The starting design is an antibody Fv, a heavy-chain and a light-chain variable domain, modelled against an HTH hxlR-type domain-containing protein from Enterococcaceae. The target sequence may cover just one domain of that protein. All structures and binding changes here are computed, and none has been confirmed by measurement.

Target: METKKINYTLCPKFEKAFSILGKKWNGLIIDVLLEEHGQRFVELSKTIPMLSDRVLAERLKELEEEQIVKKEEHLYVLTDKGVALQESFASVKRWSEEWCDAKEA

Starting design: VH: EVQLQQSGAEIVRSGASVKLSCAASGFTSTKFFMHWVKQRPEQGLEWIGWITLSYGVTAYAPKFQGKATMTADTSSNTAYLQLSRLTSEDTAVYFCNGRDLYSVRGPFQYWGQGTTLTVSS VL: DVLMTQTPLSLPVSLGDQASISCRSSQSLVGMSGKNKLEWYLQKPGQSPKLLIYKASNRQSGVPDRFSGSGSGTDFTLKISRVEAEDLGVYYCFQNLYLPYTFGGGTKLEIK

Predicted complex (target, then binder):
Amino acid sequence: METKKINYTLCPKFEKAFSILGKKWNGLIIDVLLEEHGQRFVELSKTIPMLSDRVLAERLKELEEEQIVKKEEHLYVLTDKGVALQESFASVKRWSEEWCDAKEA
Amino acid sequence: EVQLQQSGAEIVRSGASVKLSCAASGFTSTKFFMHWVKQRPEQGLEWIGWITLSYGVTAYAPKFQGKATMTADTSSNTAYLQLSRLTSEDTAVYFCNGRDLYSVRGPFQYWGQGTTLTVSS
Amino acid sequence: DVLMTQTPLSLPVSLGDQASISCRSSQSLVGMSGKNKLEWYLQKPGQSPKLLIYKASNRQSGVPDRFSGSGSGTDFTLKISRVEAEDLGVYYCFQNLYLPYTFGGGTKLEIK
């Protein structure tokens, strides 16, 4: 007699959302654009100095493919899909201010 | 030149609803956030929320969730503020404020003239 | 919510005086870009608010240079070097870093 295996499936839409938002730098890039709409590449690079230009370019391309960011007249801007993250990010920021320690050695 | 024209003064009974409008003209940019601001006599300014004119994406102050509903009509470049279940606390002047947050030319803003809402018993 | 506290509530002045208005926030207003998301507005009687200062210290186009903004973090100041009659009205600070965005309670600049 074979033992029946049980498989669990994550919510596909939520799994997709975290495949984007859980990738290093994506949240910070989005948050910079939520704060200051319309940034040149060099401005984003200066705002996140820990992020190399090569990785920044790669992340921006990925965010464009996900239709969260687009490029208009040499500026990176949020789409309406990207702007819709405003309230979600506000909630995460409130949570982080209460529960997270920012000072690291 | 962008101009924001708000709808005229309203006198509305307590318990009813009202829909205020803010029409943008001279608009050459597709990237506007329309903010709504409430002002009661001697109580200053309160931010209600914003809506994008392009796709109608919104953010609300928690105090106004369930009270206010913002919508937009992209064909007429008009934003709407609907207020429901009116009480005397809703008697105020309501301003729209358009902000161009995607422009290379910086964060320019434009104000409507304000709409006075009076809620009667 | 970020509490914005303005002082004084009323500021009587003589024309030509220097005026100084304080705004204090309950949280730092320094964004990820290193810029303070703090604005100053003037509302004259019967008019819509008018933006004077953005990002704490940048004068909006068309605002006279007698207006200056300063401060960082939680403490901000608007100064008017020589008050003119057209400067009278209610001044508001406004933060646009944290949702919901919030105004200070206002400071009425008026003639003695």

Residues are numbered sequentially along each chain, not by an antibody scheme. The Fv sits on a largely acidic surface. Its heavy-chain CDR-H2 lies along the target helix bearing D80, V83, A84, Q86 and E87, while CDR-H3 rests on target H37 and the strand residues L75 and V77. Heavy-chain K31 pairs with target E72 but also lies near the like-charged K70. On the light-chain side, CDR-L1 covers target L28, D31, V32 and E35, light-chain K37 and K55 form salt bridges with target E36, and CDR-L3 reaches target E35, Q86 and A90. Each variant is built on the running best, initially this design, and compared with it.

Light-chain K37R is predicted to be unfavorable for binding. The CDR-L1 lysine lies against target E35, hydrogen bonds to its backbone and forms a salt bridge with E36. The arginine variant cannot be placed reliably, so its contacts are unknown. Since the charge is conserved, the site may depend on the slim tip of lysine, which the broad guanidinium group does not reproduce. The lysine stays.

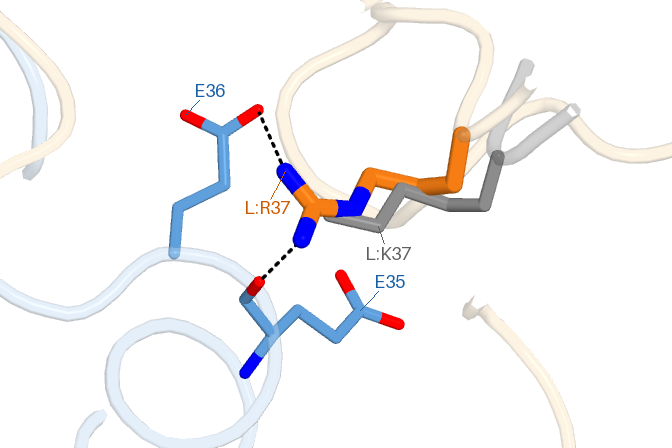
Light-chain K37R beside target E35 and E36, with the old side chain in gray, the new one in orange and target residues in blue. In every panel, a dashed line is a polar contact in that particular model; some don't hold up in repeat predictions, and the text doesn't count them.

With heavy-chain F33V and light-chain L99I, the modelled hold of the binder on the target loosens. Heavy-chain F33, in CDR-H1, rests on target H37 and V83, and light-chain L99, in CDR-L3, on target Q86 and A90. Both replacements are hydrophobic but branch close to the backbone, and valine has much less reach than phenylalanine. The variant's pose is uncertain and the two effects cannot be separated. Neither is kept.

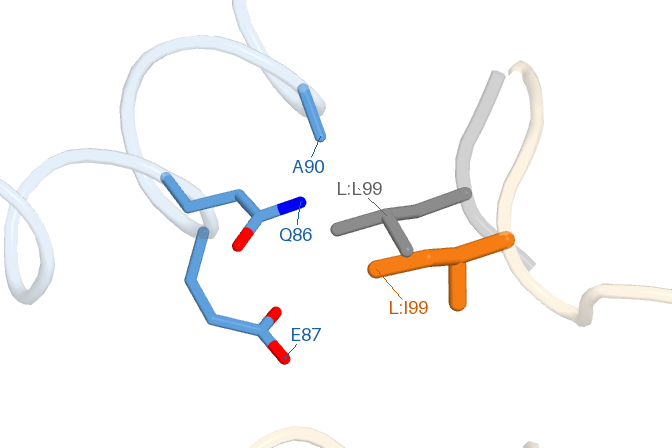
Light-chain L99I with target Q86, E87 and A90.

Set against the running best, the heavy-chain V57H variant is expected to bind more weakly. This CDR-H2 valine nestles against D80, V83 and A84 on the target helix. No dependable pose emerges for histidine, but a larger, polar ring plausibly fits that close-set patch less well than a compact aliphatic group. Valine is retained.

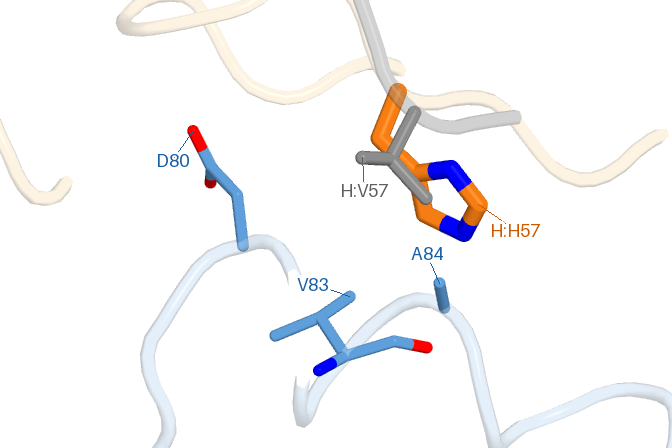
Heavy-chain V57H with target D80, V83 and A84.

In CDR-L1, light-chain S33T strengthens predicted binding to the target. The serine only grazes target E35, E36 and T47. Threonine packs against both glutamates and hydrogen bonds to E35, with a backbone hydrogen bond to that residue as well. Its extra methyl group probably adds contact surface and steadies the hydroxyl where the acidic side chain can use it. This variant becomes the running best.

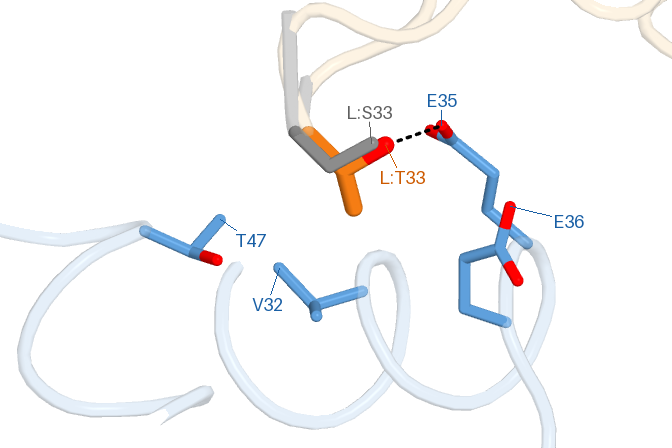
Light-chain S33T with target V32, E35, E36 and T47.

Light-chain T33R is computed to be strongly unfavorable for binding. It replaces the threonine that packs and hydrogen bonds at target E35, and the model finds no trustworthy placement for the result. A positive charge might seem a natural partner for target E35 and E36, but a long side chain apparently cannot do the close-range work of a small hydroxyl-bearing one. Threonine stays.

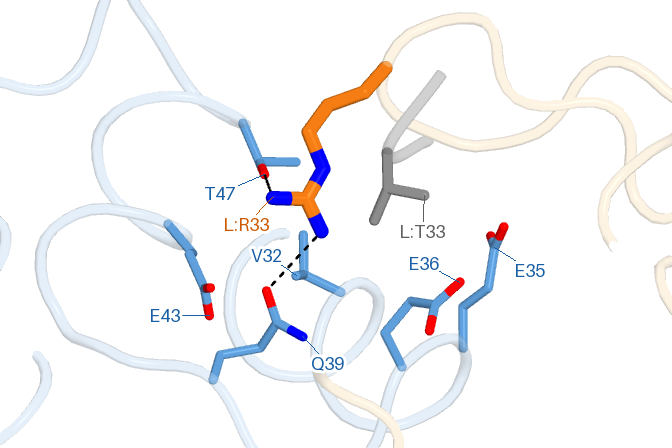
Light-chain T33R with target V32, E35, E36 and nearby residues.

With heavy-chain T30S and light-chain G31L, the predicted hold on the target loosens sharply. In the running best, heavy-chain T30 in CDR-H1 hydrogen bonds to target E72, and light-chain G31 in CDR-L1 just brushes target E35. Serine preserves the hydroxyl, whereas leucine adds bulk where there was no side chain. That makes leucine a suspect, though the pose is unresolved and neither substitution is tested alone. Both are dropped.

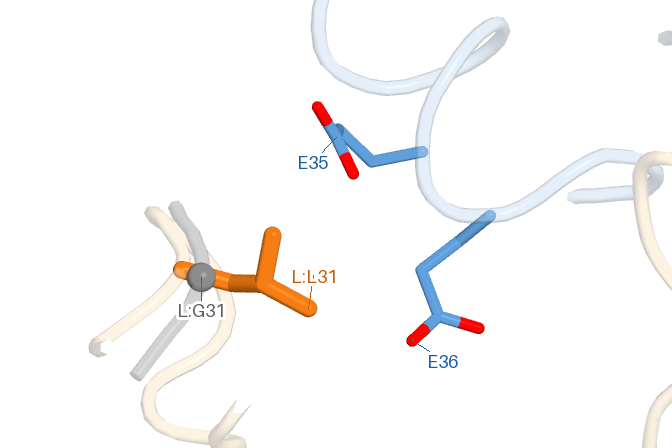
Light-chain G31L with target E35 and E36.

Compared with the running best, the heavy-chain L101R variant is predicted to bind more tightly. The CDR-H3 leucine leans on target H37, while arginine forms a salt bridge with target D80. The neighboring residues gain too: heavy-chain Y102 now packs against target E72, and heavy-chain S103 hydrogen bonds to the backbone of target H37, including through its own backbone. A long cationic side chain suits the acidic partner and seems to help seat the whole loop. L101R joins the running best.

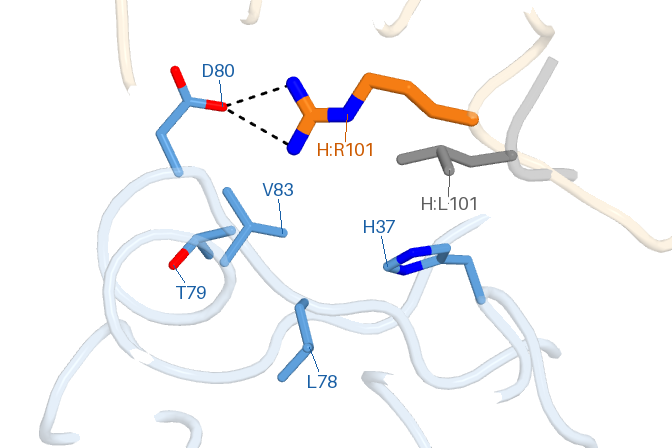
Heavy-chain L101R with target H37, L78, T79, D80 and V83.

Across CDR-L1 and CDR-L3, light-chain G31Y/L97N greatly weakens computed binding. Both positions face target E35, which the glycine skims and the leucine packs against. The variant puts a large ring at the first and exchanges hydrophobic surface for a polar amide at the second. Either could be costly, and without a credible pose the contacts cannot say which. The pair is not carried forward.

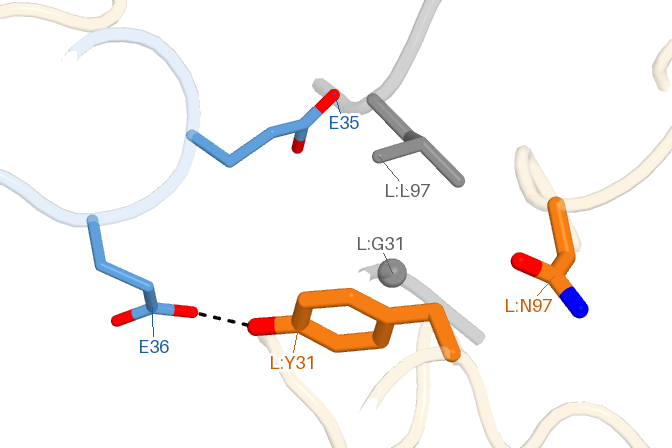
Light-chain G31Y/L97N with target E35 and E36.

Light-chain L99A is unfavorable for binding in the prediction. In the running best, the leucine covers target Q86 and A90 and makes a backbone hydrogen bond with R94. Alanine is left with only a glancing contact to target R94. Light-chain Y101 picks up a hydrogen bond to target Q86, but light-chain M32 loses its packing on target L28. Alanine is probably too short to fill the space against the helix, and leucine remains.

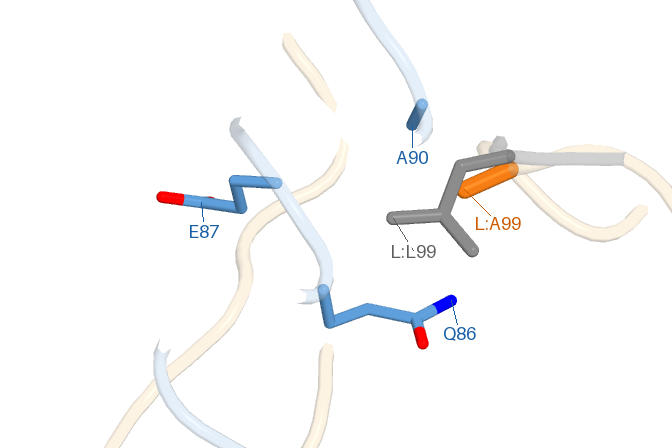
Light-chain L99A with target Q86, E87 and A90.

With light-chain G31E, the binder's modelled grip becomes much looser. Unlike glycine, the glutamate presses against target E35, bringing its negative charge close to both E35 and E36. Light-chain T33 gains contact with target T47, but light-chain M32 leaves target L28 and heavy-chain S103 loses its hydrogen bonds to target H37. Repulsion is a likely contributor. The variants with uncharged leucine or tyrosine here also fare badly, so bulk may matter too, although each of those carries a second substitution. Glycine stays.

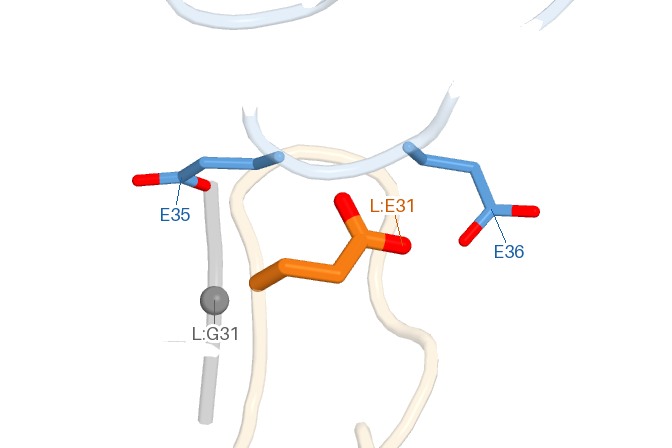
Light-chain G31E with target E35 and E36.

Relative to the running best, the variant with heavy-chain F33L and light-chain T33S is expected to bind far more weakly. It removes the aromatic ring lying on target H37 and V83 and undoes the threonine at target E35 and E36. Its own contacts cannot be modelled with confidence. The earlier comparison of serine with threonine suggests that the reversal explains some of the loss, but the share due to leucine is unknown. Neither is adopted.

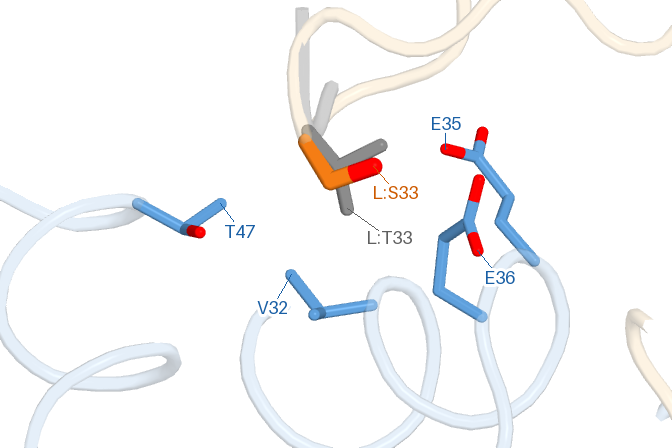
Light-chain T33S with target V32, E35, E36 and T47.

Back in CDR-L1, light-chain T33Y substantially weakens predicted binding. Tyrosine spreads over target V32, E35, E36, Q39 and T47 and hydrogen bonds to the backbone of V32. However, the threonine's hydrogen bonds to target E35 are gone, and light-chain M32 no longer packs on target L28. Taken with the serine and arginine results, this suggests that a precise fit at E35 is worth more than a broad footprint. Threonine is kept.

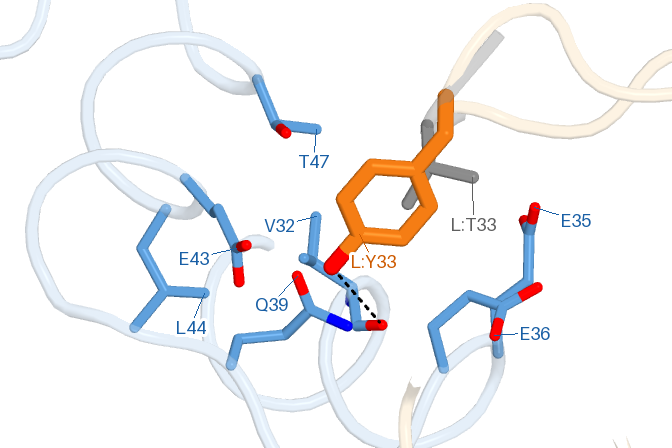
Light-chain T33Y with target V32, E35, E36, Q39, T47 and nearby residues.

Heavy-chain Y102I with light-chain M32R is predicted to be roughly neutral for binding. In CDR-H3, isoleucine keeps the tyrosine's contact with target V77 but gives up its packing and hydrogen bond at E72. In CDR-L1, arginine keeps the methionine's contacts with target D31, V32 and E35, trading packing on L28 for a salt bridge with D31. The effects may both be small or may cancel. The running best is unchanged.

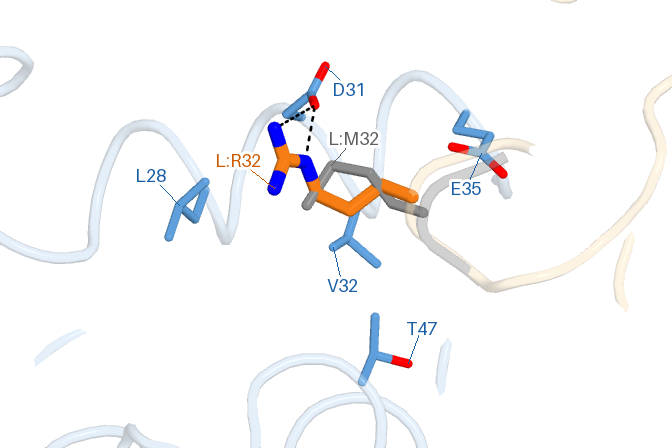
Light-chain M32R with target L28, D31, V32, E35 and T47.

With heavy-chain S103N, the computed hold on the target is essentially unchanged. The CDR-H3 serine hydrogen bonds to the backbone of target H37, whereas asparagine hardly reaches that residue. The contacts alone would suggest a loss, so those bonds may contribute little, perhaps because water can satisfy the same groups. Serine remains.

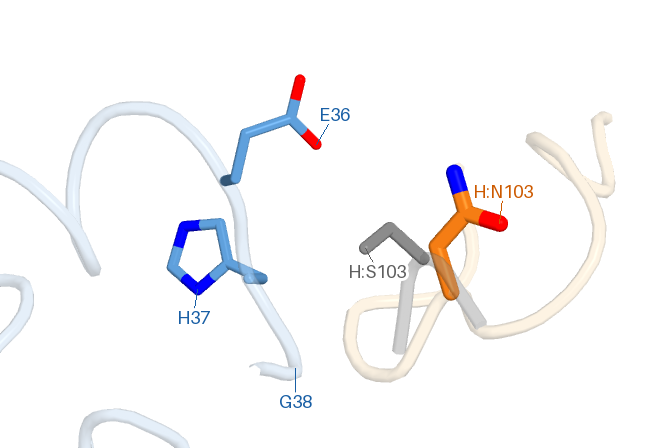
Heavy-chain S103N with target E36, H37 and G38.

Next to the running best, the variant with heavy-chain V57Y and light-chain L99W is predicted to bind much more weakly. Tyrosine still touches target D80 and A84 but loses V83, while tryptophan keeps the leucine's contacts and adds target E87. Elsewhere, heavy-chain T52 and Y55 lose hydrogen bonds to target D80, and heavy-chain Y102 loses its bond to target E72. Larger rings against the same helix may push the heavy chain out of position, though neither can be blamed individually. Both are discarded.

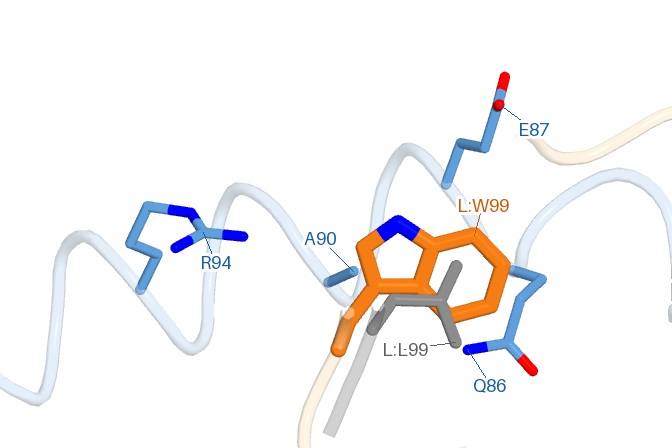
Light-chain L99W with target Q86, E87, A90 and R94.

Across CDR-H2 and CDR-H3, heavy-chain Y55G/Y102I strengthens predicted binding. Glycine retains the backbone hydrogen bond to target D80 without the tyrosine's packing there, and isoleucine stays on target V77 while letting go of E72. Heavy-chain T52 also loses its hydrogen bond to target D80. These losses do not explain the gain, though less bulk or a more flexible CDR-H2 might ease the fit. Neither substitution is tested alone, so the credit belongs to the pair, and both are carried forward.

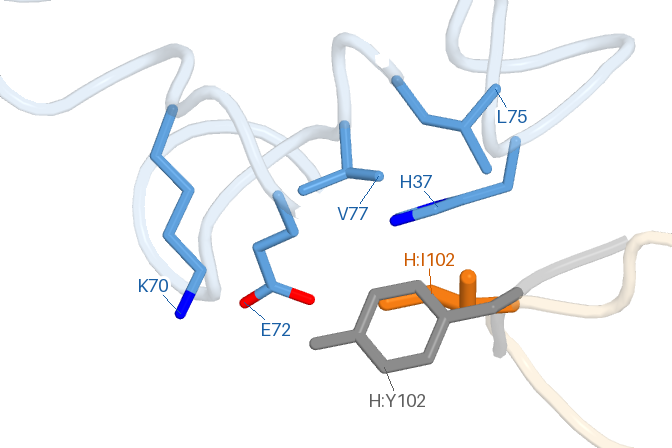
Heavy-chain Y102I with target H37, K70, E72, L75 and V77.

The best design overall combines heavy-chain Y55G/L101R/Y102I with light-chain S33T. It is predicted to bind far better than the starting design, and its modelled interface is moderately confident. In that model, heavy-chain R101 both pairs with target D80 and hydrogen bonds to the backbone of target L78.

Final design: VH: EVQLQQSGAEIVRSGASVKLSCAASGFTSTKFFMHWVKQRPEQGLEWIGWITLSGGVTAYAPKFQGKATMTADTSSNTAYLQLSRLTSEDTAVYFCNGRDRISVRGPFQYWGQGTTLTVSS VL: DVLMTQTPLSLPVSLGDQASISCRSSQSLVGMTGKNKLEWYLQKPGQSPKLLIYKASNRQSGVPDRFSGSGSGTDFTLKISRVEAEDLGVYYCFQNLYLPYTFGGGTKLEIK

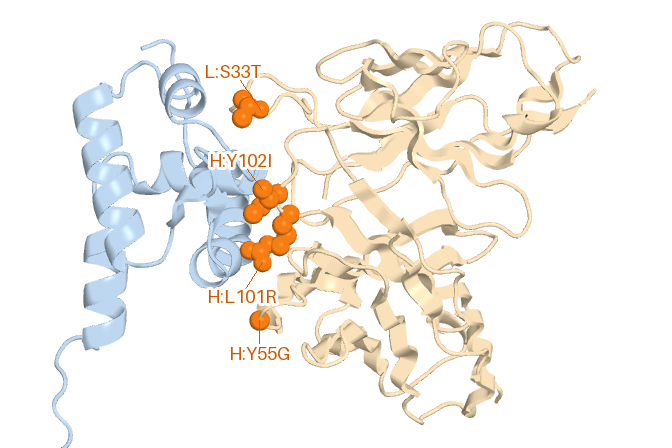
The whole final complex, with the target in pale blue, the binder in pale orange and the side chains that differ from the start as orange spheres.

Against this target, the predictions favor well-fitted polar partners for two acidic sites. At target E35 and E36, that means the small, branched hydroxyl side chain of light-chain T33 and the lysine at light-chain 37, with light-chain K55 providing another salt bridge. At target D80, it means arginine at heavy-chain 101, alongside hydrogen bonds from heavy-chain S54 and the backbone of G55. Along the target helix from V83 to A90, they favor moderately sized hydrophobic residues, valine at heavy-chain 57 and leucine at light-chain 99. Heavy-chain F33 and light-chain L97 are reasonable to keep, though each is changed only in combination. Heavy-chain 103 tolerates asparagine, and the best design does without tyrosine at heavy-chain 55 and 102.

The predictions argue against an acidic side chain at light-chain 31, where glycine is the safest choice, against long or bulky residues at light-chain 33, against a ring at heavy-chain 57, and against trimming light-chain 99 to alanine. Even on this acidic surface they favor arginine only selectively, since it helps at heavy-chain 101 but hurts at light-chain 33 and 37.